# Mutations in a nanobody designed against a Deinococcus GAF domain-containing protein

The target was a GAF domain-containing protein from Deinococcus.

Target sequence: MSTAPRPENEYARLMALAQYGILDTVPEESFDRLVRLASHVLQTPAAYLNFVDGHRQWSKAAAGASPVETPLSESMCAWTITQDTPMVVEDTQQDPRFCDYPMVTGQPHIRMYAGAPLITPSGHRIGTLCVTDTQVHPLSDTDLQTLQDLAALVVTEA

Starting nanobody, numbered sequentially along the chain: QVQLQESGGGLVQAGGSLRLSCAASGSTSSIDINGWYRQAPGKEREFVAGIFSDGSTKYADSVKGRFTISRDNDTVYLQMNSLKPEDTAVYYCAALVIRRRGGYSDIWYWGQGTQVTVSS

Predicted starting complex, target first:
Amino acid sequence: MSTAPRPENEYARLMALAQYGILDTVPEESFDRLVRLASHVLQTPAAYLNFVDGHRQWSKAAAGASPVETPLSESMCAWTITQDTPMVVEDTQQDPRFCDYPMVTGQPHIRMYAGAPLITPSGHRIGTLCVTDTQVHPLSDTDLQTLQDLAALVVTEA
Amino acid sequence: QVQLQESGGGLVQAGGSLRLSCAASGSTSSIDINGWYRQAPGKEREFVAGIFSDGSTKYADSVKGRFTISRDNDTVYLQMNSLKPEDTAVYYCAALVIRRRGGYSDIWYWGQGTQVTVSS
Repeated sequence: MSTAPRPENEYARLMALAQYGILDTVPEESFDRLVRLASHVLQTPAAYLNFVDGHRQWSKAAAGASPVETPLSESMCAWTITQDTPMVVEDTQQDPRFCDYPMVTGQPHIRMYAGAPLITPSGHRIGTLCVTDTQVHPLSDTDLQTLQDLAALVVTEA
Repeated sequence: QVQLQESGGGLVQAGGSLRLSCAASGSTSSIDINGWYRQAPGKEREFVAGIFSDGSTKYADSVKGRFTISRDNDTVYLQMNSLKPEDTAVYYCAALVIRRRGGYSDIWYWGQGTQVTVSS
């Protein structure tokens, strides 16, 4: 399986994440609401708010699915945080990065992923707001801008 | 802009070998992943093999142990050994440029394809 490269300035990124105190905290309606809105507006069956630390992807909130913890070697969000704009995977089965990930080859058989990085005011990418579908699901540039805007609201709430 | 040109296809007996080449030109330093895909008549295009910028490789289960992807500068190769009739397809090379700024979708470049036919 293909593991995401380390983001730039990984130490500083992890310190920025730690300052939020968000990891392993209980569910909070304010984040649940934003994740439900992402799922609704983008018309996807599932959405997640994930934070990415040095060894795992961890779900703070999920809609249409249960929160999960994922090793970085199986994390699409770990790839998303290497860039400033949303990462779009139009068909996971055709993507050499993800076609053998457990969530693609097994349940829930994800076919589409779109994730927007959670960018702190200092520019660190500490996690993602993402949506998934078990079918190929095209998103417009307007849809991706919406996902990015919702990700910015998540950062404001955190 | 990246242009890709495949070569090396042809007719081969089952159990035989072929080596496909994919010459890349243009903005080749921007390529994050090179790959080979194939499409048999009446089927969807499927992933065969990929090579990442760090040199790591990935293979579809159907070709593991028989096919080898490699890269030398701007040329990507697919060594296909122990060929079977079910390997018959048009083989396409691909280059993926991950778009980190200035847009949302990654950029895929494709060659025109080269026919591989494996006879029994």

All structures and binding outcomes described here came from prediction, and none was measured.

## 1. L96D and R100A

The predicted affinity of the L96D/R100A mutant fell far below that of the starting sequence, which remained the parent. In the binder's CDR3, Leu96 had grazed target Arg97, and Arg100 had rested against target Gln83. The mutant could not be placed reliably on the target, so there was no evidence that the new aspartate paired with Arg97, and the loss could not be assigned to either mutation.

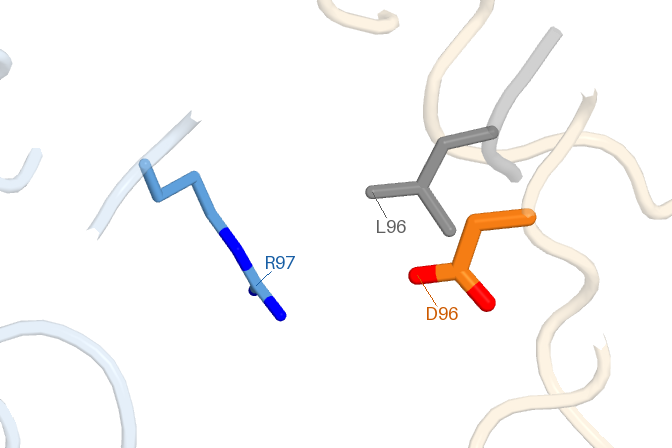
L96D beside target Arg97, with the old side chain in gray, the new one in orange and the target in blue. Throughout, dashed lines are the polar contacts of just the one model drawn; the description keeps to bonds found in a majority of the models.

## 2. R100L and Y104M

R100L with Y104M appeared to hurt predicted binding severely, and both were discarded. Binder Arg100 had contacted target Gln83, while binder Tyr104 had lain against target Pro86, Asp141 and Leu144 and hydrogen-bonded to Gln145 and Gln148. Methionine has neither a ring nor a hydroxyl, which may have mattered, but no dependable complex emerged and the mutations were not tested separately.

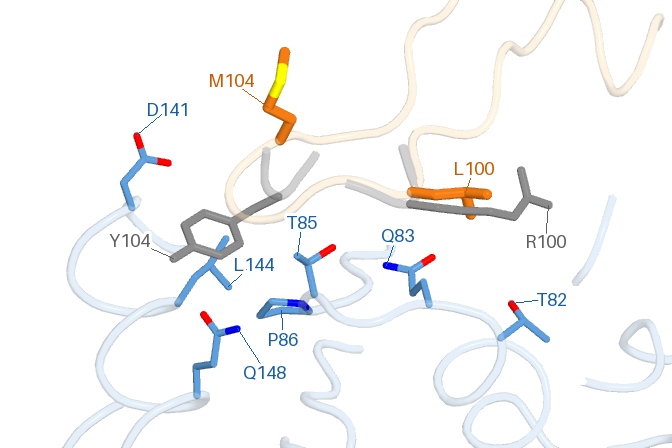
Y104M and R100L, with target residues including Gln83, Pro86, Asp141, Leu144 and Gln148.

## 3. G102R and G103S

The G102R/G103S mutant was predicted to be an impaired binder and was not retained. Binder position 102 made no persistent contact before or after, whereas the backbone hydrogen bond from Gly103 to target Thr85 disappeared. Binder Arg99 gained contact with target Gln83, but binder Asp106 came near the like-charged target Asp95. Glycine permits unusual backbone angles, so the mutations may have distorted this stretch of CDR3.

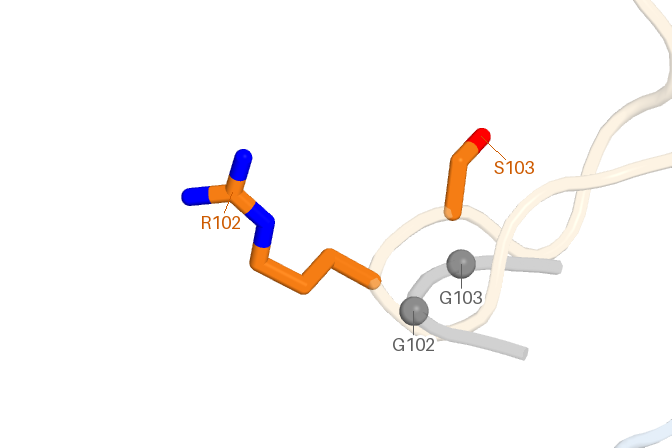
G103S and G102R, with no target residue near enough to be drawn.

## 4. F52E

With F52E, the nanobody was expected to bind much less readily, and the parent sequence was kept. Phe52 in the binder's CDR2 had packed against target Ser2, Pro96 and Arg97. The mutant had no well-defined binding mode. Although glutamate could in principle pair with arginine, the result suggested that this patch preferred a broad, nonpolar ring to a complementary charge.

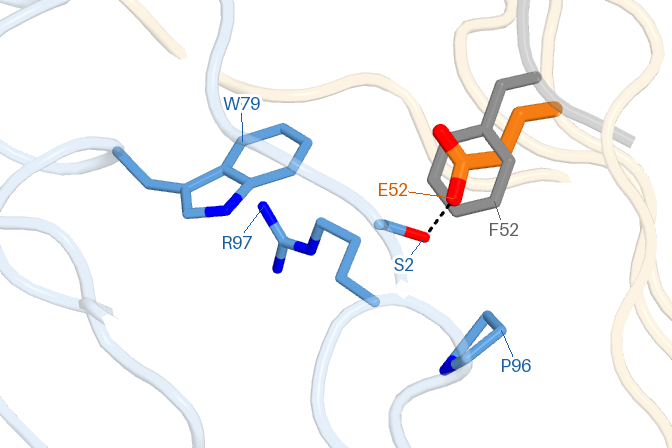
F52E with target Ser2, Trp79, Pro96 and Arg97.

## 5. K58S and W108Y

The predicted affinity conferred by K58S and W108Y exceeded that of the parent sequence, and both were carried forward. Lys58 in the binder's CDR2 had formed a salt bridge with target Asp100 and hydrogen bonds to Ser2 and the backbone of Pro96 and Arg97. Ser58 kept only the packing and hydrogen bond with Pro96. Binder Trp108 had brushed target Gln94, Asp95 and Pro96, whereas Tyr108 made no lasting contact.

Elsewhere, binder Phe47 and Phe52 gained packing against target Gln94 and Trp79, respectively, and binder Arg45 lost its backbone hydrogen bond to Gln94. The smaller side chains may have let these rings settle more closely, but neither mutation could be credited alone.

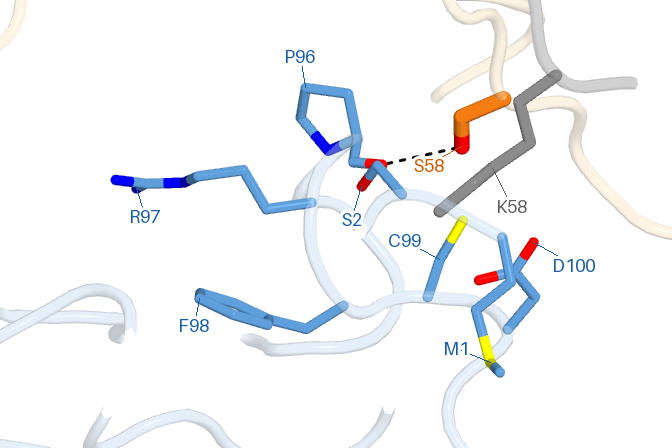
K58S with target residues including Ser2, Pro96, Arg97 and Asp100.

## 6. Y104P

Y104P seemed to damage modelled binding greatly and was rejected. Binder Tyr104 had covered target Pro86, Asp141 and Leu144 while hydrogen-bonding to Gln145 and Gln148 on a target helix. No reliable structure of the complex was obtained. Proline probably lacked the reach to replace these interactions, and it also constrains the backbone.

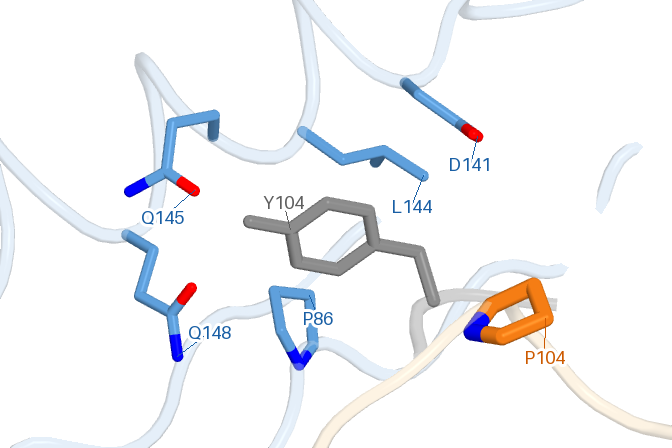
Y104P laid onto the parent's pose, with target Pro86, Asp141, Leu144, Gln145 and Gln148.

## 7. S105Y

The S105Y mutant was computed to be an improved binder and became the parent sequence. Ser105 in the binder's CDR3 had made no consistent contact. Tyr105 packed against target Val88, Glu90 and Leu144 and hydrogen-bonded to the backbone of Leu139. The gain probably came from reaching a surface that serine had left unused, where a ring with a polar tip suited the mix of aliphatic side chains and exposed backbone.

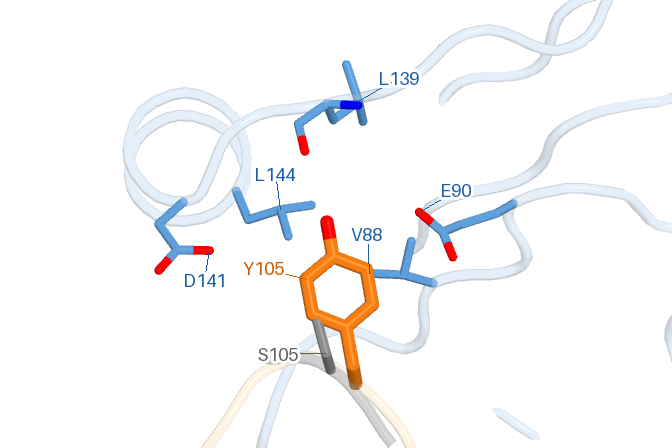
S105Y with target Val88, Glu90, Leu139, Asp141 and Leu144.

## 8. I98G and G102L

Carrying I98G and G102L, the nanobody was predicted to bind far less readily, and neither was kept. Binder Ile98 had only skimmed target Trp79, Gln83 and Arg97, as binder Gly102 had target Thr85. These marginal contacts did not explain the loss, and the mutant's placement was uncertain. Removing one side chain while adding another may have altered the shape of CDR3.

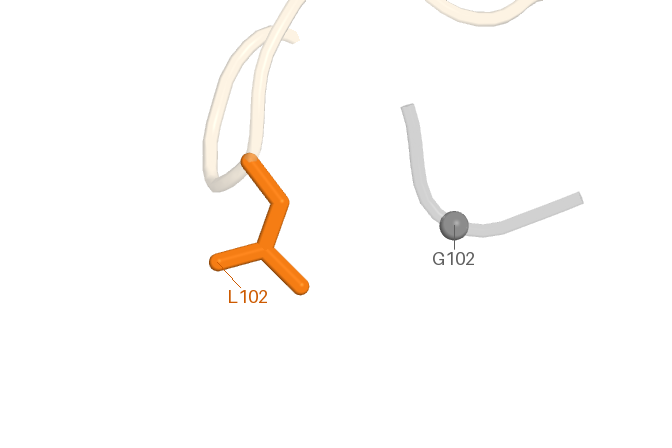
G102L laid onto the parent's pose, with no target residue close enough to be drawn.

## 9. R99N

The predicted affinity conferred by R99N roughly equalled that of the parent sequence, which was retained. Arginine and asparagine at binder position 99 both made only glancing contact with target Gln83 and Thr85. Neither the length nor the positive charge of arginine therefore seemed necessary here.

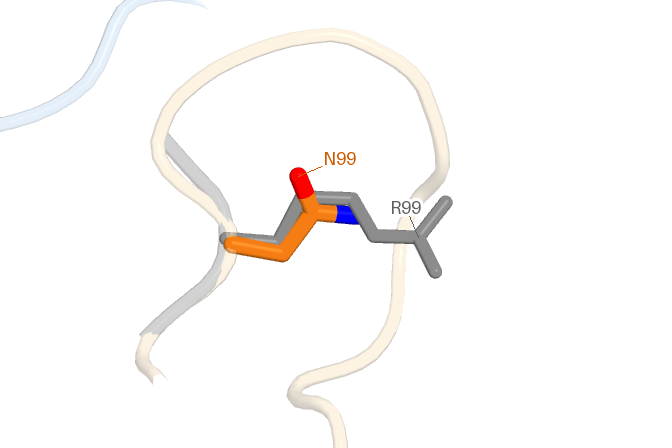
R99N, with no target residue near enough to be shown.

## 10. R99N and Y104P

R99N with Y104P appeared to weaken predicted binding, and the pair was dropped. Binder Asn99 remained peripheral. Pro104 packed against target Pro86, Val88 and Leu144 and formed a main-chain hydrogen bond with Val88, but lacked tyrosine's contacts with Asp141 and Gln145. Binder Phe52 also lost target Trp79, and binder Asp106 approached target Asp95. Because R99N alone had been about neutral, proline was the likely cause.

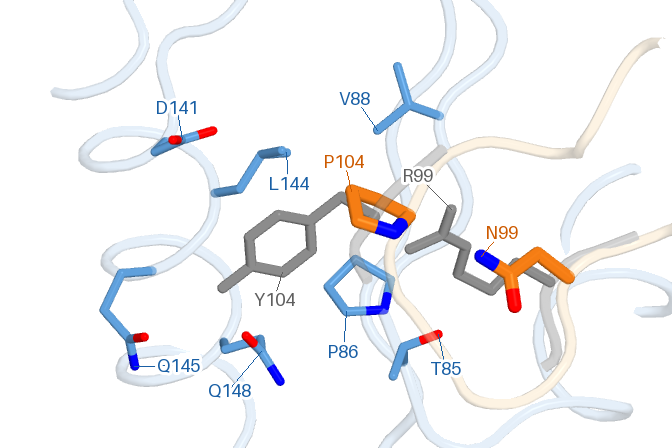
Y104P and R99N, with target residues including Pro86, Val88, Asp141, Leu144 and Gln145.

## 11. S58K and R99N

The S58K/R99N mutant was modelled as a roughly equivalent binder and was not adopted. Binder Lys58 recovered its salt bridge with target Asp100 and its hydrogen bonds to Ser2 and the Arg97 backbone, while Asn99 stayed marginal. Binder Arg45 regained its backbone bond to target Gln94. However, binder Phe47 and Phe52 lost their contacts with target Gln94 and Trp79, and binder Asp106 neared target Asp95. The gains and losses plausibly cancelled.

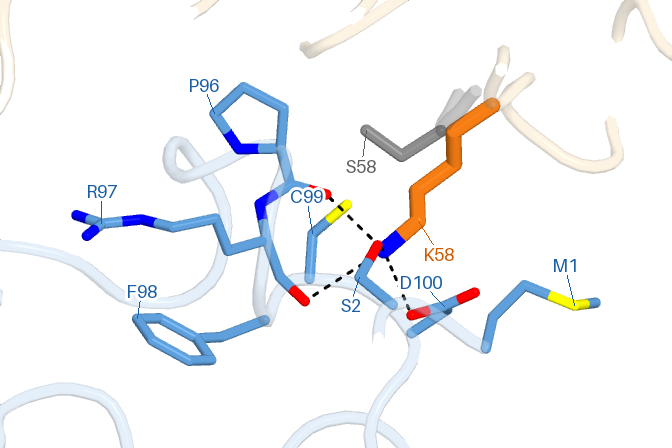
S58K with target residues including Ser2, Pro96, Arg97 and Asp100.

## 12. G102D and Y104P

With G102D and Y104P, the nanobody was expected to bind much less readily, so the parent sequence stood. Binder Asp102 made no stable contact, and Pro104 again exchanged target Asp141 and Gln145 for Val88. Binder Tyr105 lost its hydrogen bond to target Leu139, and binder Arg100 and Phe52 lost their packing against target Gln83 and Trp79. Binder Ser58 gained packing against target Pro96, but binder Asp106 moved near target Asp95. The disturbance thus seemed to extend well beyond the mutated sites.

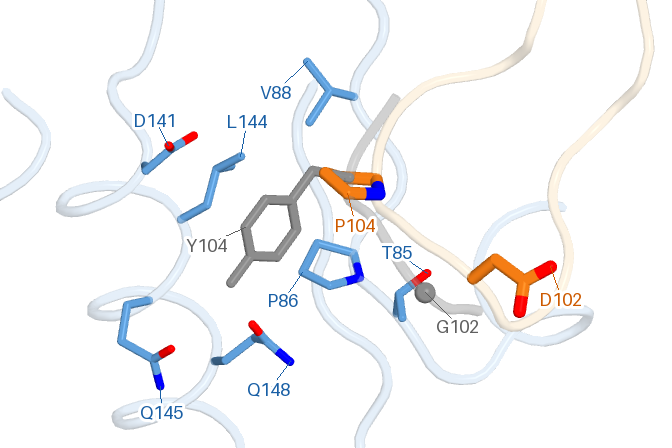
Y104P and G102D, with target residues including Thr85, Pro86, Val88, Leu144 and Gln145.

## 13. S58K

The computed affinity conferred by S58K alone about matched that of the parent sequence, and Ser58 was kept. Binder Lys58 rebuilt its polar network with target Ser2, Arg97 and Asp100 and reached Met1. Binder Ile98 gained packing against target Arg97, and binder Arg45 replaced Phe47 in hydrogen-bonding to target Gln94. In exchange, binder Phe52 lost target Trp79, and binder Glu44 approached the like-charged target Asp91. In this background, lysine's extra contacts apparently brought no net benefit.

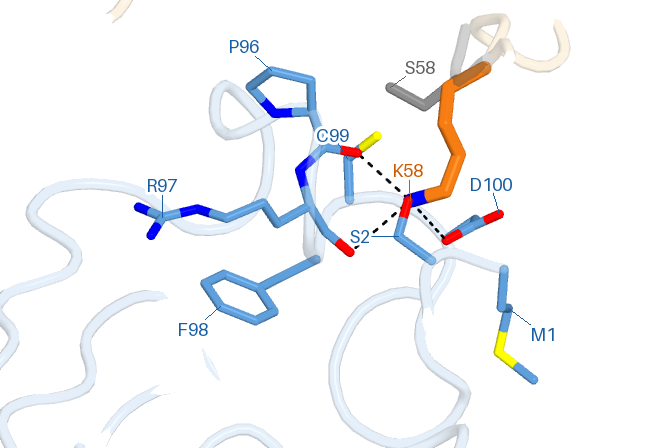
S58K with target residues including Met1, Ser2, Pro96, Arg97 and Asp100.

## 14. R99N and G102D

R99N with G102D appeared to help predicted binding, and both entered the parent sequence. Binder Asn99 still only brushed target Gln83 and Thr85, and Asp102, like the glycine before it, only brushed Thr85, so the contacts did not explain the gain. Comparison with R99N alone pointed to Asp102, at least in the presence of Asn99. A change in the charge balance or preferred shape of the arginine-rich loop was one possibility.

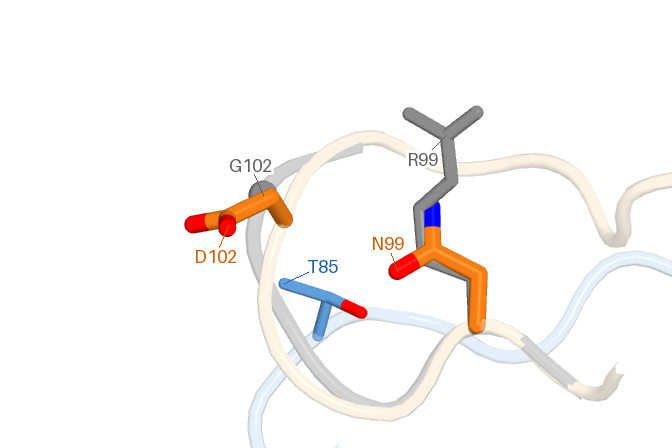
R99N and G102D with target Thr85.

## 15. F52I and Y104V

The F52I/Y104V mutant was predicted to be a severely impaired binder and was discarded. Binder Phe52 had contacted target Ser2, Trp79, Pro96 and Arg97, while binder Tyr104 had engaged target Pro86, Asp141, Leu144 and Gln145. No convincing complex was found with shorter, branched side chains in place of both rings. Hydrophobicity alone therefore seemed insufficient at one or both sites.

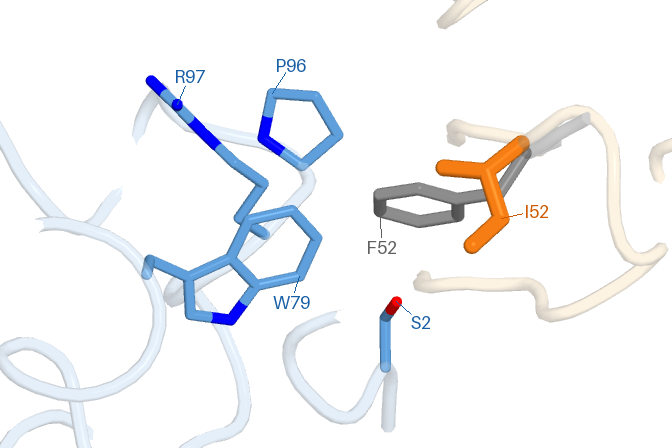
F52I laid onto the parent's pose, with target Ser2, Trp79, Pro96 and Arg97.

## 16. S58K and D106N

After S58K and D106N, the nanobody was computed to bind far less readily, and neither was retained. Asp106 in the binder's CDR3 had formed a salt bridge with target Arg97, whereas neutral Asn106 only grazed Arg97 and Val88. Binder Lys58 and Glu44 gained salt bridges with target Asp100 and Arg111. Binder Tyr37 and Arg45 gained contacts with target Gln94 as Phe47 lost its own, and binder Phe52 left target Trp79. Since S58K had been neutral earlier, removal of the Asp106 charge was the likelier cause, although this pair did not isolate it.

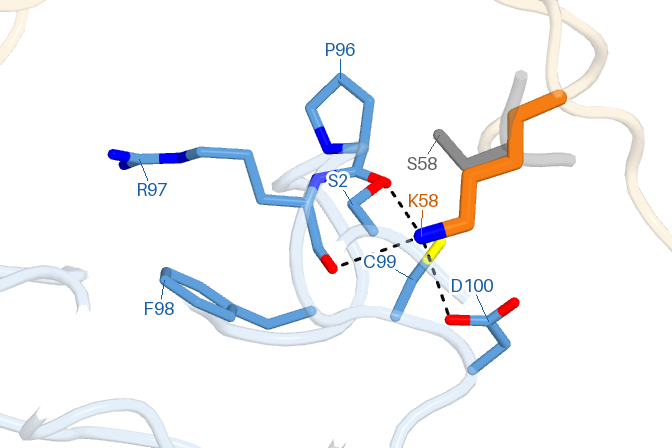
S58K with target Ser2, Pro96, Arg97, Phe98, Cys99 and Asp100.

## 17. S58K and Y104P

The predicted affinity conferred by S58K and Y104P trailed far behind that of the parent sequence, which was kept. Binder Lys58 again paired with target Asp100, accompanied by the same shifts around target Gln94, Trp79 and Arg111 as in the preceding mutant. Binder Pro104 contacted target Val88 but gave up Asp141 and Gln145. As in the other Pro104 mutants, proline seemed unable to replace tyrosine's hold on the target helix.

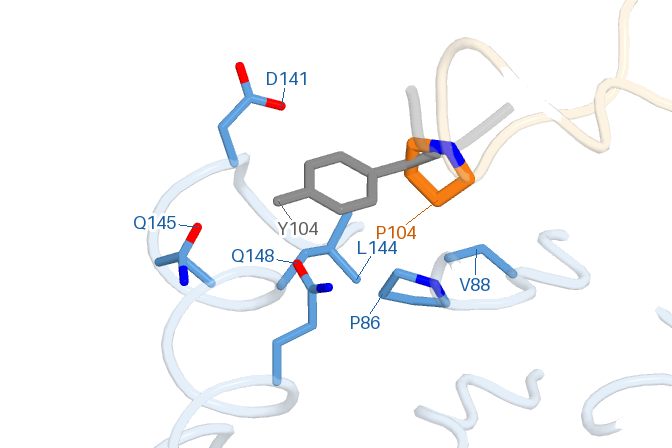
Y104P with target Pro86, Val88, Asp141, Leu144, Gln145 and Gln148.

## 18. D106N

D106N alone seemed to hurt modelled binding and was not adopted. The salt bridge from binder Asp106 to target Arg97 gave way to a faint contact. Asparagine is close to aspartate in size, so the result implicated the negative charge. The loss was smaller than with S58K also present, suggesting that Lys58 was not neutral in every background.

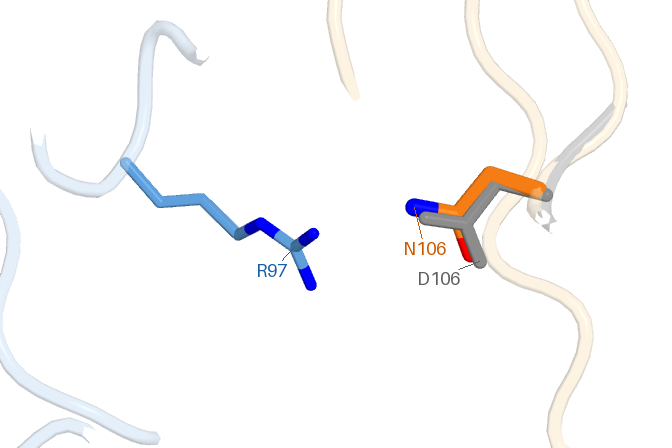
D106N with target Arg97.

## The best design and what the target favored

The best design carried K58S, R99N, G102D, S105Y and W108Y and was predicted to bind far better than the starting nanobody, with a confidently modelled interface.

Final sequence: QVQLQESGGGLVQAGGSLRLSCAASGSTSSIDINGWYRQAPGKEREFVAGIFSDGSTSYADSVKGRFTISRDNDTVYLQMNSLKPEDTAVYYCAALVINRRDGYYDIYYWGQGTQVTVSS

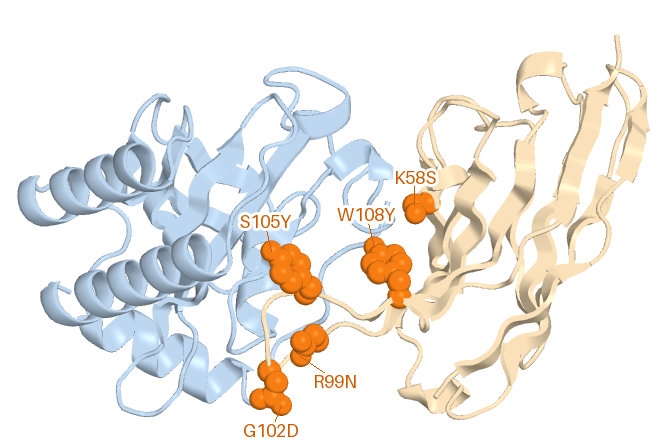
The final complex, with the target in pale blue, the binder in pale orange and side chains that differ from the start as orange spheres.

The predictions favored aromatic side chains on two target surfaces. Around target Pro96 and Arg97, binder Phe52 packed together with Ile33, while framework residues Tyr37 and Phe47 held target Gln94. On the surface spanning target Pro86, Val88 and the Leu144 helix, tyrosines at binder positions 104 and 105 supplied both packing and hydrogen bonds. A negative charge was favored at binder position 106, opposite target Arg97.

Binder Arg100, Arg101 and Gly103 lined the target loop from Gln83 to Thr85, although their individual contributions were not isolated. Binder position 58 generally accepted serine or lysine, position 99 accepted arginine or asparagine, and Asp102 was favored alongside Asn99.

The predictions argued against proline at binder position 104, glutamate at 52 and loss of the charge at 106. Paired mutations also cautioned, less specifically, against aliphatic replacements for Phe52 and Tyr104 and against disturbing binder Leu96, Ile98, Arg100 or Gly103. An added salt bridge brought no predicted gain when aromatic packing was lost with it.